Target, the UPF0102 protein Msil_0293 from Methylocella silvestris: MRDADDRRAALWQGRMAERAAILALRLKRYAILERGYRIHGGEIDIIARRGDTIAFVEVKARPTMDGALQSITPQKRRRICRAARVWLASHPYAAAMTLRGDAVFVAPWRWPHHVAAAVELDFG

Starting nanobody (VHH): EVQLVESGGGLVQPGRSLTLSCAASGFSVSGSMAGWYRQAPGKQRELVAAISGSRTRVADSVKGRFTISRDNAKNSIYLQMNSLRPEDTALYYCAAARYDSVESYWGQGTQVTVSS

Here is the predicted structure of the unmutated complex.
């Protein structure tokens, strides 16, 4: 069934997408600060730093890179922002840095596509 | 060596104003990232306002009511709190970090209580 290929791709995406995104960010000289950051009502797949910028990164696995990239939903944006606020309360060195919400799109056999500022953050 | 000492807290009525001060020693505030945090009983600590250079960030919950500022001559950071509400009741902390440092320094806190 076609579902077996879809399940294998989804399993690859679930296990490998984060690793691929981290590799791509590291090659861009980001330091990885958190992986799978979760709090009540929020989560961020990767928190990374480069210079004076903190990137709160959503990893989006796709079957292909063809077609338009999906926007981050308003619900997902709220969950990212909630988690980011909690993380910042524990990391005062980052409070006045540039804070950016990013996406990394990952598909099989394609290099990850990092989109800076894909998510509008709302901390005040 | 590094110390941050908050002052200016107290009991105030709703709608009134209060200014918190944070005196820094052991480093210069002019080249640092600094901020005010608060923690209410039973809640997690949250960022209230931050300053770096001429840039400021203020939490949505206090936007339009609170202002952070810095006085380099006095090596101090301030939080002007206007239109105070009971939900602003908390222990307020000053925190700072030198540029390009992951290490942060915290004050001991000053209590602000907004109640009639």
């Amino acid at each position: 069934m076609r579902d077996a290929d879809d399940r294998r791709a989804a399993l690859w995406q679930g296990r490998m997408a984060e690793r691929a995104a981290i590799l791509a960010l590291r090659l861009k000289r980001y330091a990885i600060l958190e992986r799978g950051y979760r709090i009540h009502g929020g989560e961020i797949d990767i928190i990374a730093r480069r210079g004076d910028t903190i990137a709160f990164v959503e990893v989006k696995a796709r079957p292909t890179m063809d077609g338009a990239l999906q926007s981050i939903t308003p619900q997902k944006r709220r969950r990212i922002c909630r988690a980011a606020r909690v993380w910042l309360a524990s990391h005062p060195y980052a409070a006045a840095m540039t804070l950016r919400g990013d996406a990394v799109f990952v598909a099989p056999w394609r290099w990850p596509h990092h989109v800076a500022a894909a998510v509008e953050l709302d901390f005040g | 060596e590094v110390q941050l000492v908050e002052s200016g807290g107290g009991l105030v009525q709703p709608g009134r104003s209060l200014t918190l001060s944070c005196a820094a020693s052991g480093f210069s505030v002019s080249g640092s990232m600094a901020g005010w945090y608060r923690q209410a009983p039973g809640k997690q600590r949250e960022l209230v306002a931050a300053i770096s250079g001429s840039r400021t960030r203020v939490a949505d919950s206090v936007k339009g009511r609170f202002t952070i500022s810095r006085d380099n001559a006095k090596n101090s950071i301030y939080l002007q709190m206007n239109s105070l509400r009971p939900e602003d009741t908390a222990l307020y902390y000053c925190a700072a970090a030198r540029y390009d440092s992951v290490e942060s320094y915290w004050g001991q806190g000053t209590q602000v209580t907004v109640s009639s």

The site centres on target residues Ala89 to Leu99, a largely nonpolar stretch that passes from helix through a short loop into a strand. The binder's CDR3 covers target Pro92 and Tyr93, its CDR2 lies along target Ala95 to Leu99, and CDR1 and the framework add contacts. Numbering is sequential along each chain and follows no antibody scheme.

All structures and outcomes here are a prediction model's estimates, not laboratory measurements. Each mutant is made from the template, the best binder so far.

Binder Ser104, in CDR3, rests against target Pro92. What does S104L do?

Prediction: The mutant ranks far worse than the template. The model cannot place it confidently, so its contacts are unknown. Leucine may be too bulky for the space beside the proline ring.

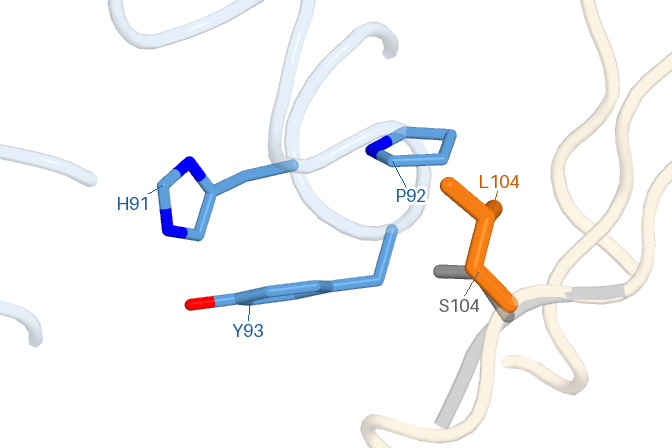
S104L overlaid on the template's pose, with the old side chain gray, the new one orange, and target His91, Pro92 and Tyr93 blue. Here and below, any dashes link polar atoms that lie close in one sampled model; the text goes by what most predictions agree on, which may be fewer bonds.

Binder Ile51, in CDR2, grazes target Ala96, while binder Val102, in CDR3, leans on target Tyr93. How do I51W and V102W fare together?

Prediction: The pair is inferior by the score, and no reliable pose emerges. Either tryptophan could crowd the interface or distort its own loop, but their effects cannot be separated.

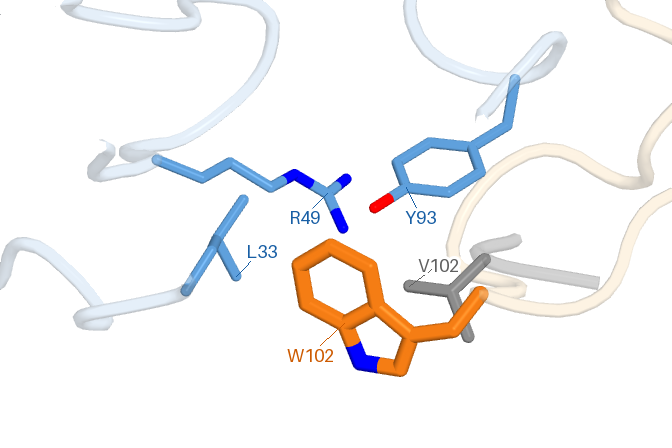
V102W with target Leu33, Arg49 and Tyr93.

What if S104N replaces the serine against target Pro92 with another polar residue?

Prediction: Binding is expected to be weaker, and the binder's placement is uncertain. The penalty is milder than with leucine, but polarity alone does not seem to make up for added size.

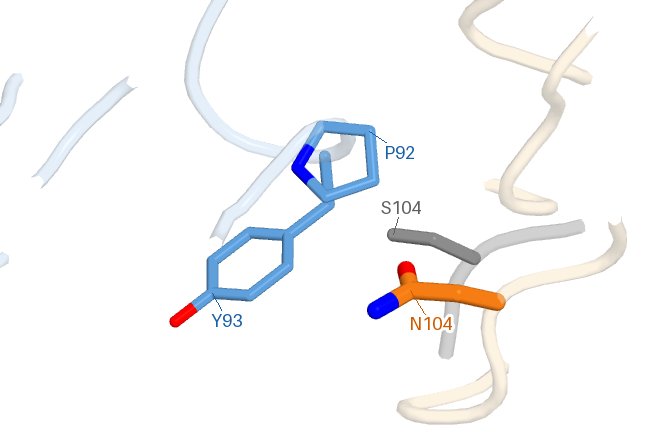
S104N beside target Pro92 and Tyr93.

Binder Arg57, in CDR2, hydrogen-bonds to the backbone of target Ala95 and Met97 and lies against target Leu99. How does R57Q compare?

Prediction: It ranks worse, with no dependable pose. Glutamine can donate hydrogen bonds, but it is shorter and probably cannot span the same backbone carbonyls as arginine's guanidinium group.

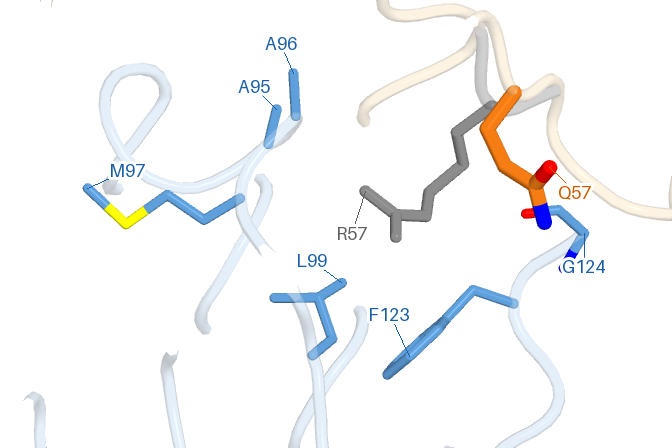
R57Q overlaid on the template's pose, near target Ala95, Met97 and Leu99.

S104F puts an aromatic ring where serine meets target Pro92. What follows?

Prediction: This mutant is predicted to bind far more weakly, and its position is unresolved. Aromatic rings often stack well on proline, but this geometry may not allow it.

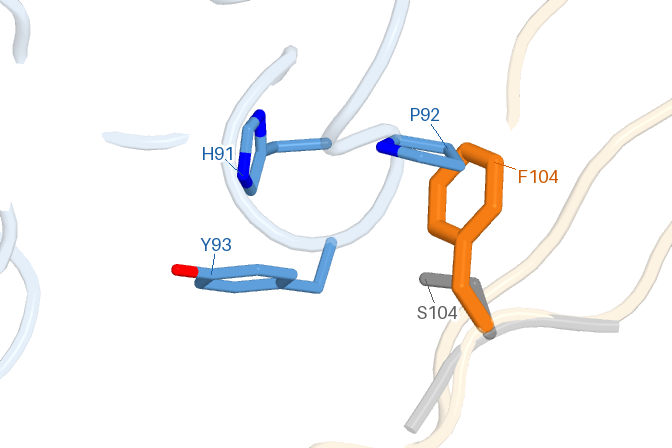
S104F overlaid on the template's pose, with target His91, Pro92 and Tyr93.

How does the same contact with target Pro92 respond to the short, acidic side chain of S104D?

Prediction: The design is far inferior by the score and lacks a trustworthy pose. Aspartate is about the size of asparagine, so the larger penalty suggests an added cost for putting charge against a nonpolar surface.

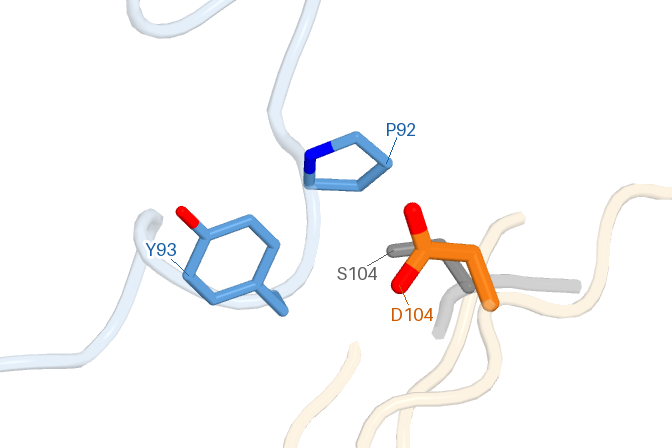
S104D overlaid on the template's pose, with target Pro92 and Tyr93.

Binder Ser52, in CDR2, makes only glancing contact with target Ala96. What is the effect of S52R?

Prediction: It ranks far better and becomes the template. The new arginine forms a salt bridge with target Asp52, a carboxylate that serine did not reach. Binder Met33 also gains packing against target Ala96, and binder Arg55 gains a hydrogen bond to that residue's backbone. The charge pair plausibly anchors CDR2 and helps nearby residues settle.

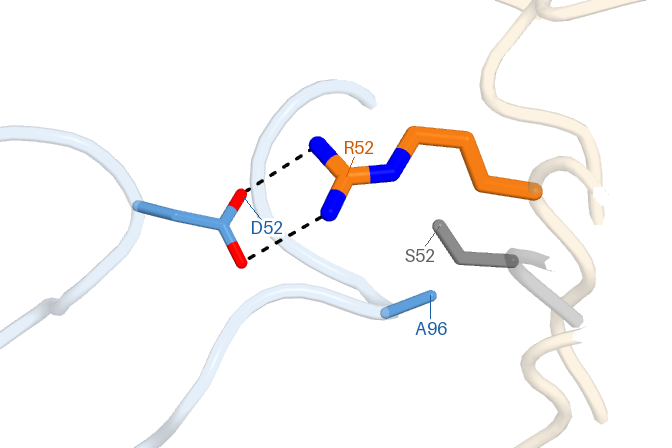
S52R with target Asp52 and Ala96.

Binder Ala59, also in CDR2, just brushes Phe123 and Gly124 at the target's C-terminus. Where does A59R rank?

Prediction: The mutant is superior by the score, and A59R joins S52R in the template. The arginine hydrogen-bonds to the backbone of target Phe123 and rests on target Gly124. It also approaches the like charge of target Arg85, but its hold on the chain end appears to outweigh any repulsion.

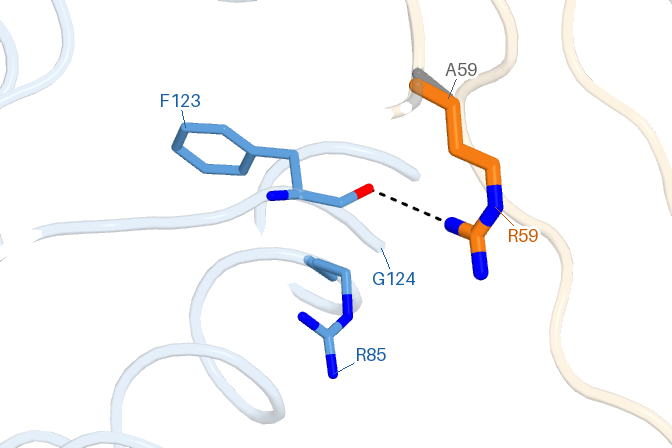
A59R among target Arg85, Phe123 and Gly124.

The methyl group of binder Ala50, in CDR2, sits against target Ala95 and Ala96. What happens with A50F?

Prediction: Modelled binding is far weaker, and no convincing pose remains. The two surfaces probably approach too closely here to admit a phenyl ring.

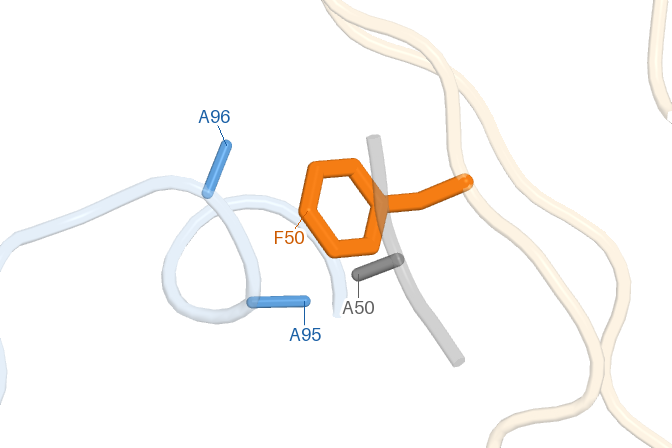
A50F with target Ala95 and Ala96.

Binder Arg57 bonds to the target backbone at Ala95 and Met97, and binder Ser101, in CDR3, skims target Tyr93. What do R57L and S101M do together?

Prediction: They rank far worse. Leucine meets target Phe123 but gives up the hydrogen bonds and the contact with target Leu99, while binder Met33 loses its packing on target Ala95. The new methionine touches target Tyr93 as lightly as serine did. The contacts point toward R57L, though this pair does not isolate it.

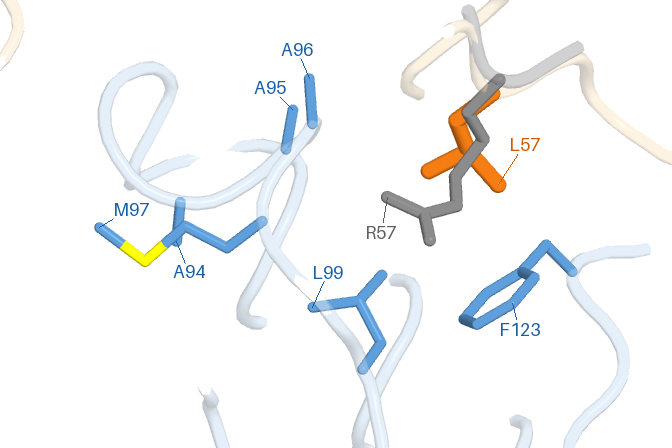
R57L with target Ala95, Met97, Leu99 and Phe123.

R57M exchanges that backbone-bonding arginine for a long, flexible, uncharged side chain. How does it fare alone?

Prediction: By the score, it is far inferior. Methionine lies against target Phe123 and makes neither hydrogen bond. Binder Met33 shifts from target Ala95 and Ala96 to target Met97, and binder Arg55 loses its bond to target Ala96. Arginine's polar tip thus seems to keep the surrounding interface aligned.

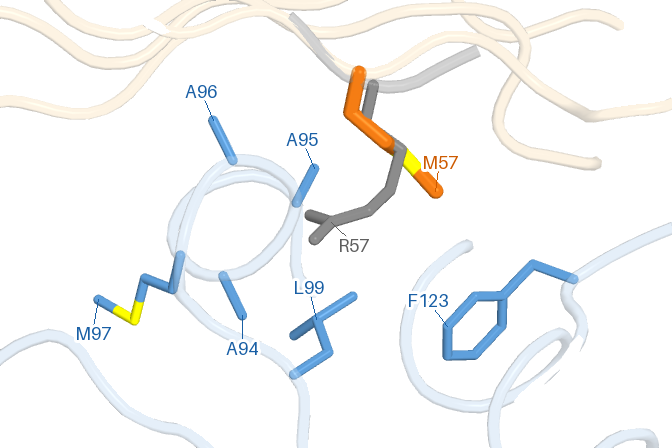
R57M with target Ala95, Met97, Leu99 and Phe123.

Binder Arg55, in CDR2, rests on target Ala96 and hydrogen-bonds to target Thr98 and the backbone of target Ala96 and Met97. What does R55K change?

Prediction: The ranking is about the same, and the template keeps arginine. Lysine only grazes target Asp52, Ala96 and Thr98. The contacts do not explain why losing those bonds costs so little, although the retained positive charge may help.

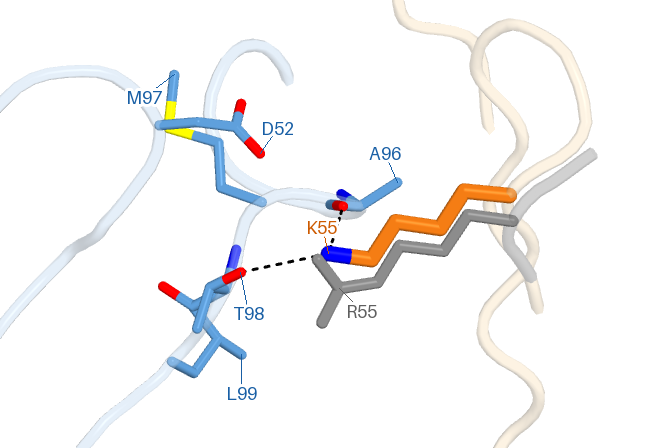
R55K near target Asp52, Ala96, Met97 and Thr98.

R57S replaces the arginine bonded to target Ala95 and Met97, and S101N replaces the serine at the edge of target Tyr93. What is their joint effect?

Prediction: The mutant is expected to bind far more weakly and cannot be placed with confidence. Serine is probably too short to bridge the target backbone, consistent with the earlier substitutions at position 57, but S101N may contribute.

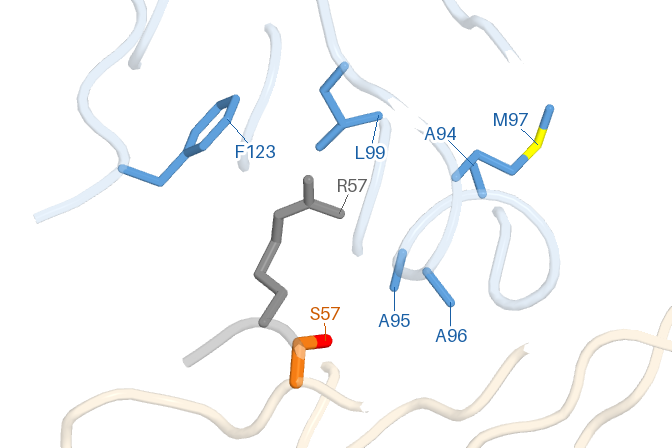
R57S with target Ala95, Met97 and Leu99.

Binder Arg59 contacts target Phe123 and Gly124 while lying near target Arg85. What comes of reversing its charge with R59E?

Prediction: It ranks far worse, even though glutamate forms a salt bridge with target Arg85. The arginine's contacts with the chain end disappear, as does a backbone hydrogen bond between binder Ser61 and target Gly124, while binder Met33 gains contact with target Met97. Holding the C-terminus appears to matter more than the new charge pair.

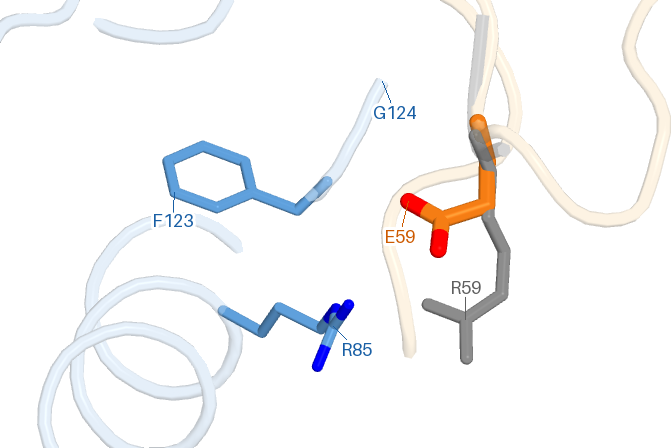
R59E among target Arg85, Phe123 and Gly124.

Binder Ala50 touches target Ala95 and Ala96, and binder Arg57 bonds to the adjoining target backbone. How does trimming both, with A50G and R57A, turn out?

Prediction: The result is far inferior by the score, with no settled pose. Lost packing, lost hydrogen bonds and glycine's flexibility could all play a part.

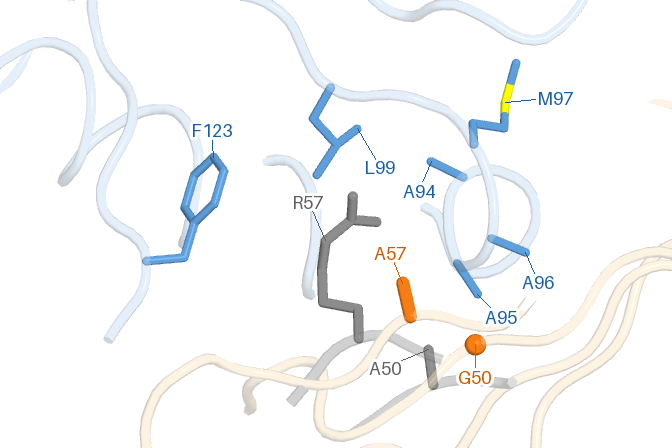
R57A and A50G with target Ala95, Ala96, Met97 and Leu99.

Binder Val58, in CDR2, has no consistent target contact, and binder Ala97, in CDR3, sits against target Tyr93. What do V58Y and A97S do together?

Prediction: The mutant is predicted to bind more tightly, and both substitutions enter the template. Serine keeps the packing on target Tyr93 and adds a hydrogen bond to its backbone, while the new tyrosine lightly touches target Phe123. Binder Arg57 gains packing against that phenylalanine, and binder Ala50 loses its own against target Ala96. A small hydroxyl satisfying a backbone group is a plausible explanation, but either substitution could be responsible.

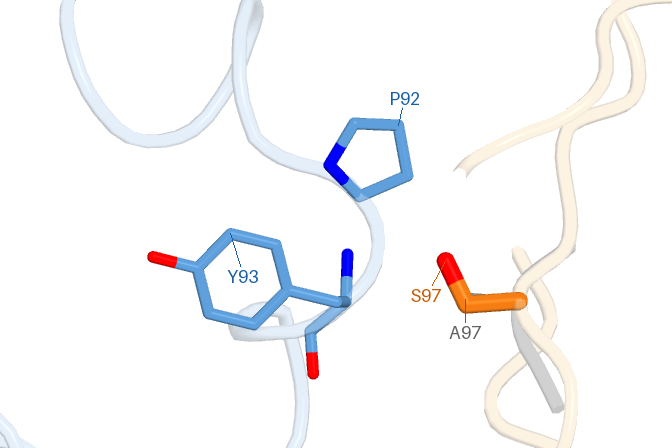
A97S beside target Pro92 and Tyr93.

Binder Ala50 now rests on target Ala95, and binder Ser104 on target Pro92. How do A50V and S104Y compare with the template?

Prediction: They rank far worse. Valine touches target Ala95 and Ala96, and tyrosine keeps the proline contact while hydrogen-bonding to the backbone of target Ser90. However, binder Met33 loses target Ala95, and binder Arg55 loses its packing on target Ala96 and its bond to target Thr98. Added bulk at either position may push neighbouring residues out of place.

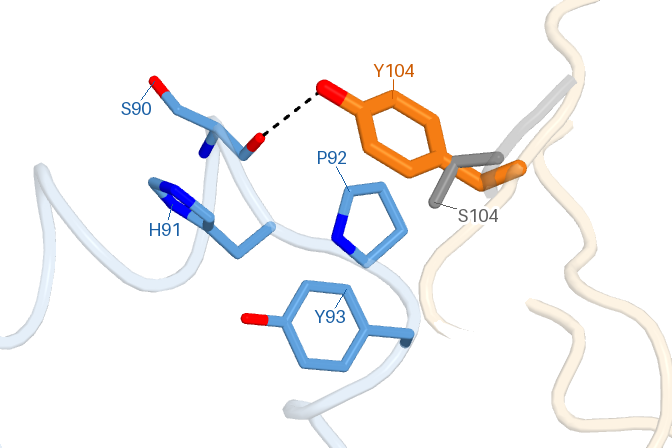
S104Y with target Ser90, His91, Pro92 and Tyr93.

Binder Arg55 bonds along target Ala96 to Thr98, and binder Ser104 meets target Pro92. What happens with R55W and S104R?

Prediction: Computed binding is far weaker, and the arrangement of the complex is uncertain. A large, charged residue at 104 probably fits poorly, given the earlier mutants there, but the tryptophan's share is unknown.

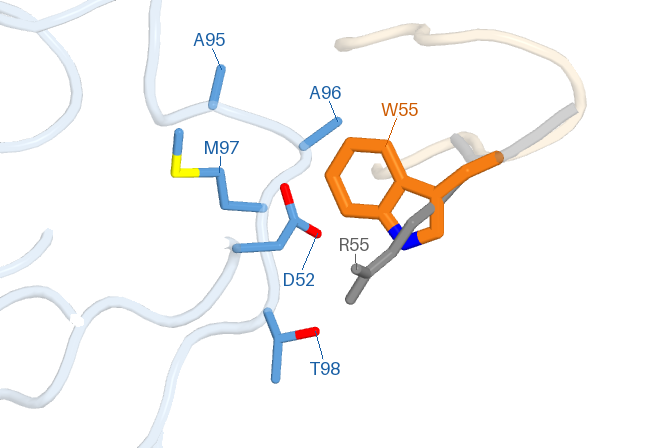
R55W overlaid on the template's pose, near target Asp52, Ala96, Met97 and Thr98.

Binder Ser97 lies against target Tyr93 and bonds to its backbone. What does S97W do?

Prediction: It is far inferior by the score and yields no reliable pose. Tryptophan removes the hydroxyl and probably overfills a space that accepts alanine or serine.

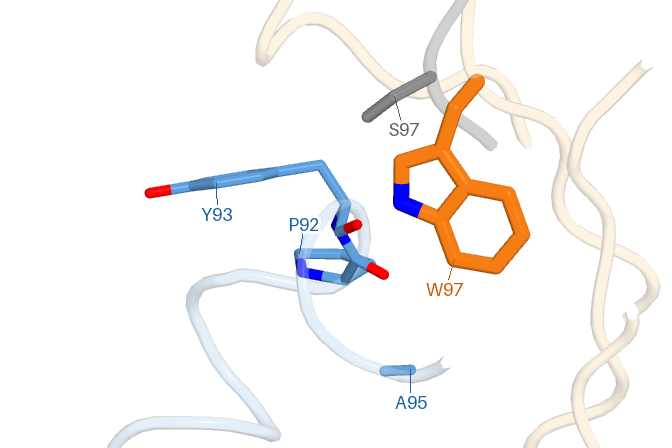
S97W with target Pro92, Tyr93 and Ala95.

The best design carries S52R, V58Y, A59R and A97S. It ranks far better than the start, and its interface is predicted with confidence.

Final nanobody: EVQLVESGGGLVQPGRSLTLSCAASGFSVSGSMAGWYRQAPGKQRELVAAIRGSRTRYRDSVKGRFTISRDNAKNSIYLQMNSLRPEDTALYYCAASRYDSVESYWGQGTQVTVSS

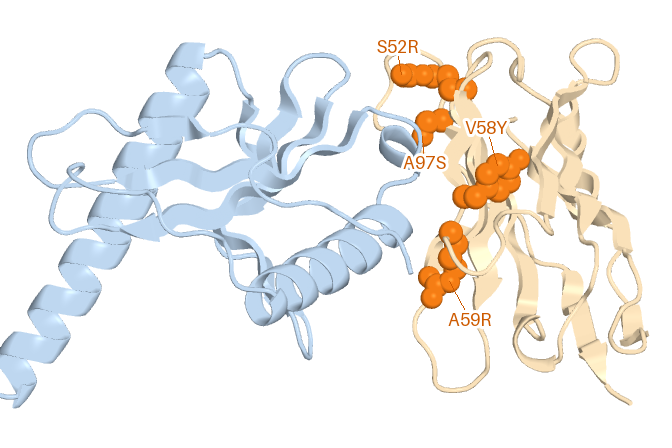
The whole final complex, with the target pale blue, the binder pale orange and the side chains that differ from the start as orange spheres.

Against this target, the predictions favor long, positively charged hydrogen-bond donors in CDR2. Binder Arg52 pairs with target Asp52, binder Arg57 holds the backbone of target Ala95 and Met97, and binder Arg59 lies against the target's C-terminus, where binder Asp60 and Ser61 supply hydrogen bonds. Binder position 55 accepts lysine about as well as arginine.

Across target Pro92 to Ala96, the predictions favor small binder side chains: alanine at 50, serine at 104, and serine at 97, which is supported only together with tyrosine at 58. Binder Met33, Tyr37, Leu47, Ala95, Val102 and Trp106 provide the surrounding packing. The modelling argues against adding bulk at 50, 97 or 104, placing charge at 104, replacing Arg57, or trading the hold on the target's C-terminus for a salt bridge from position 59.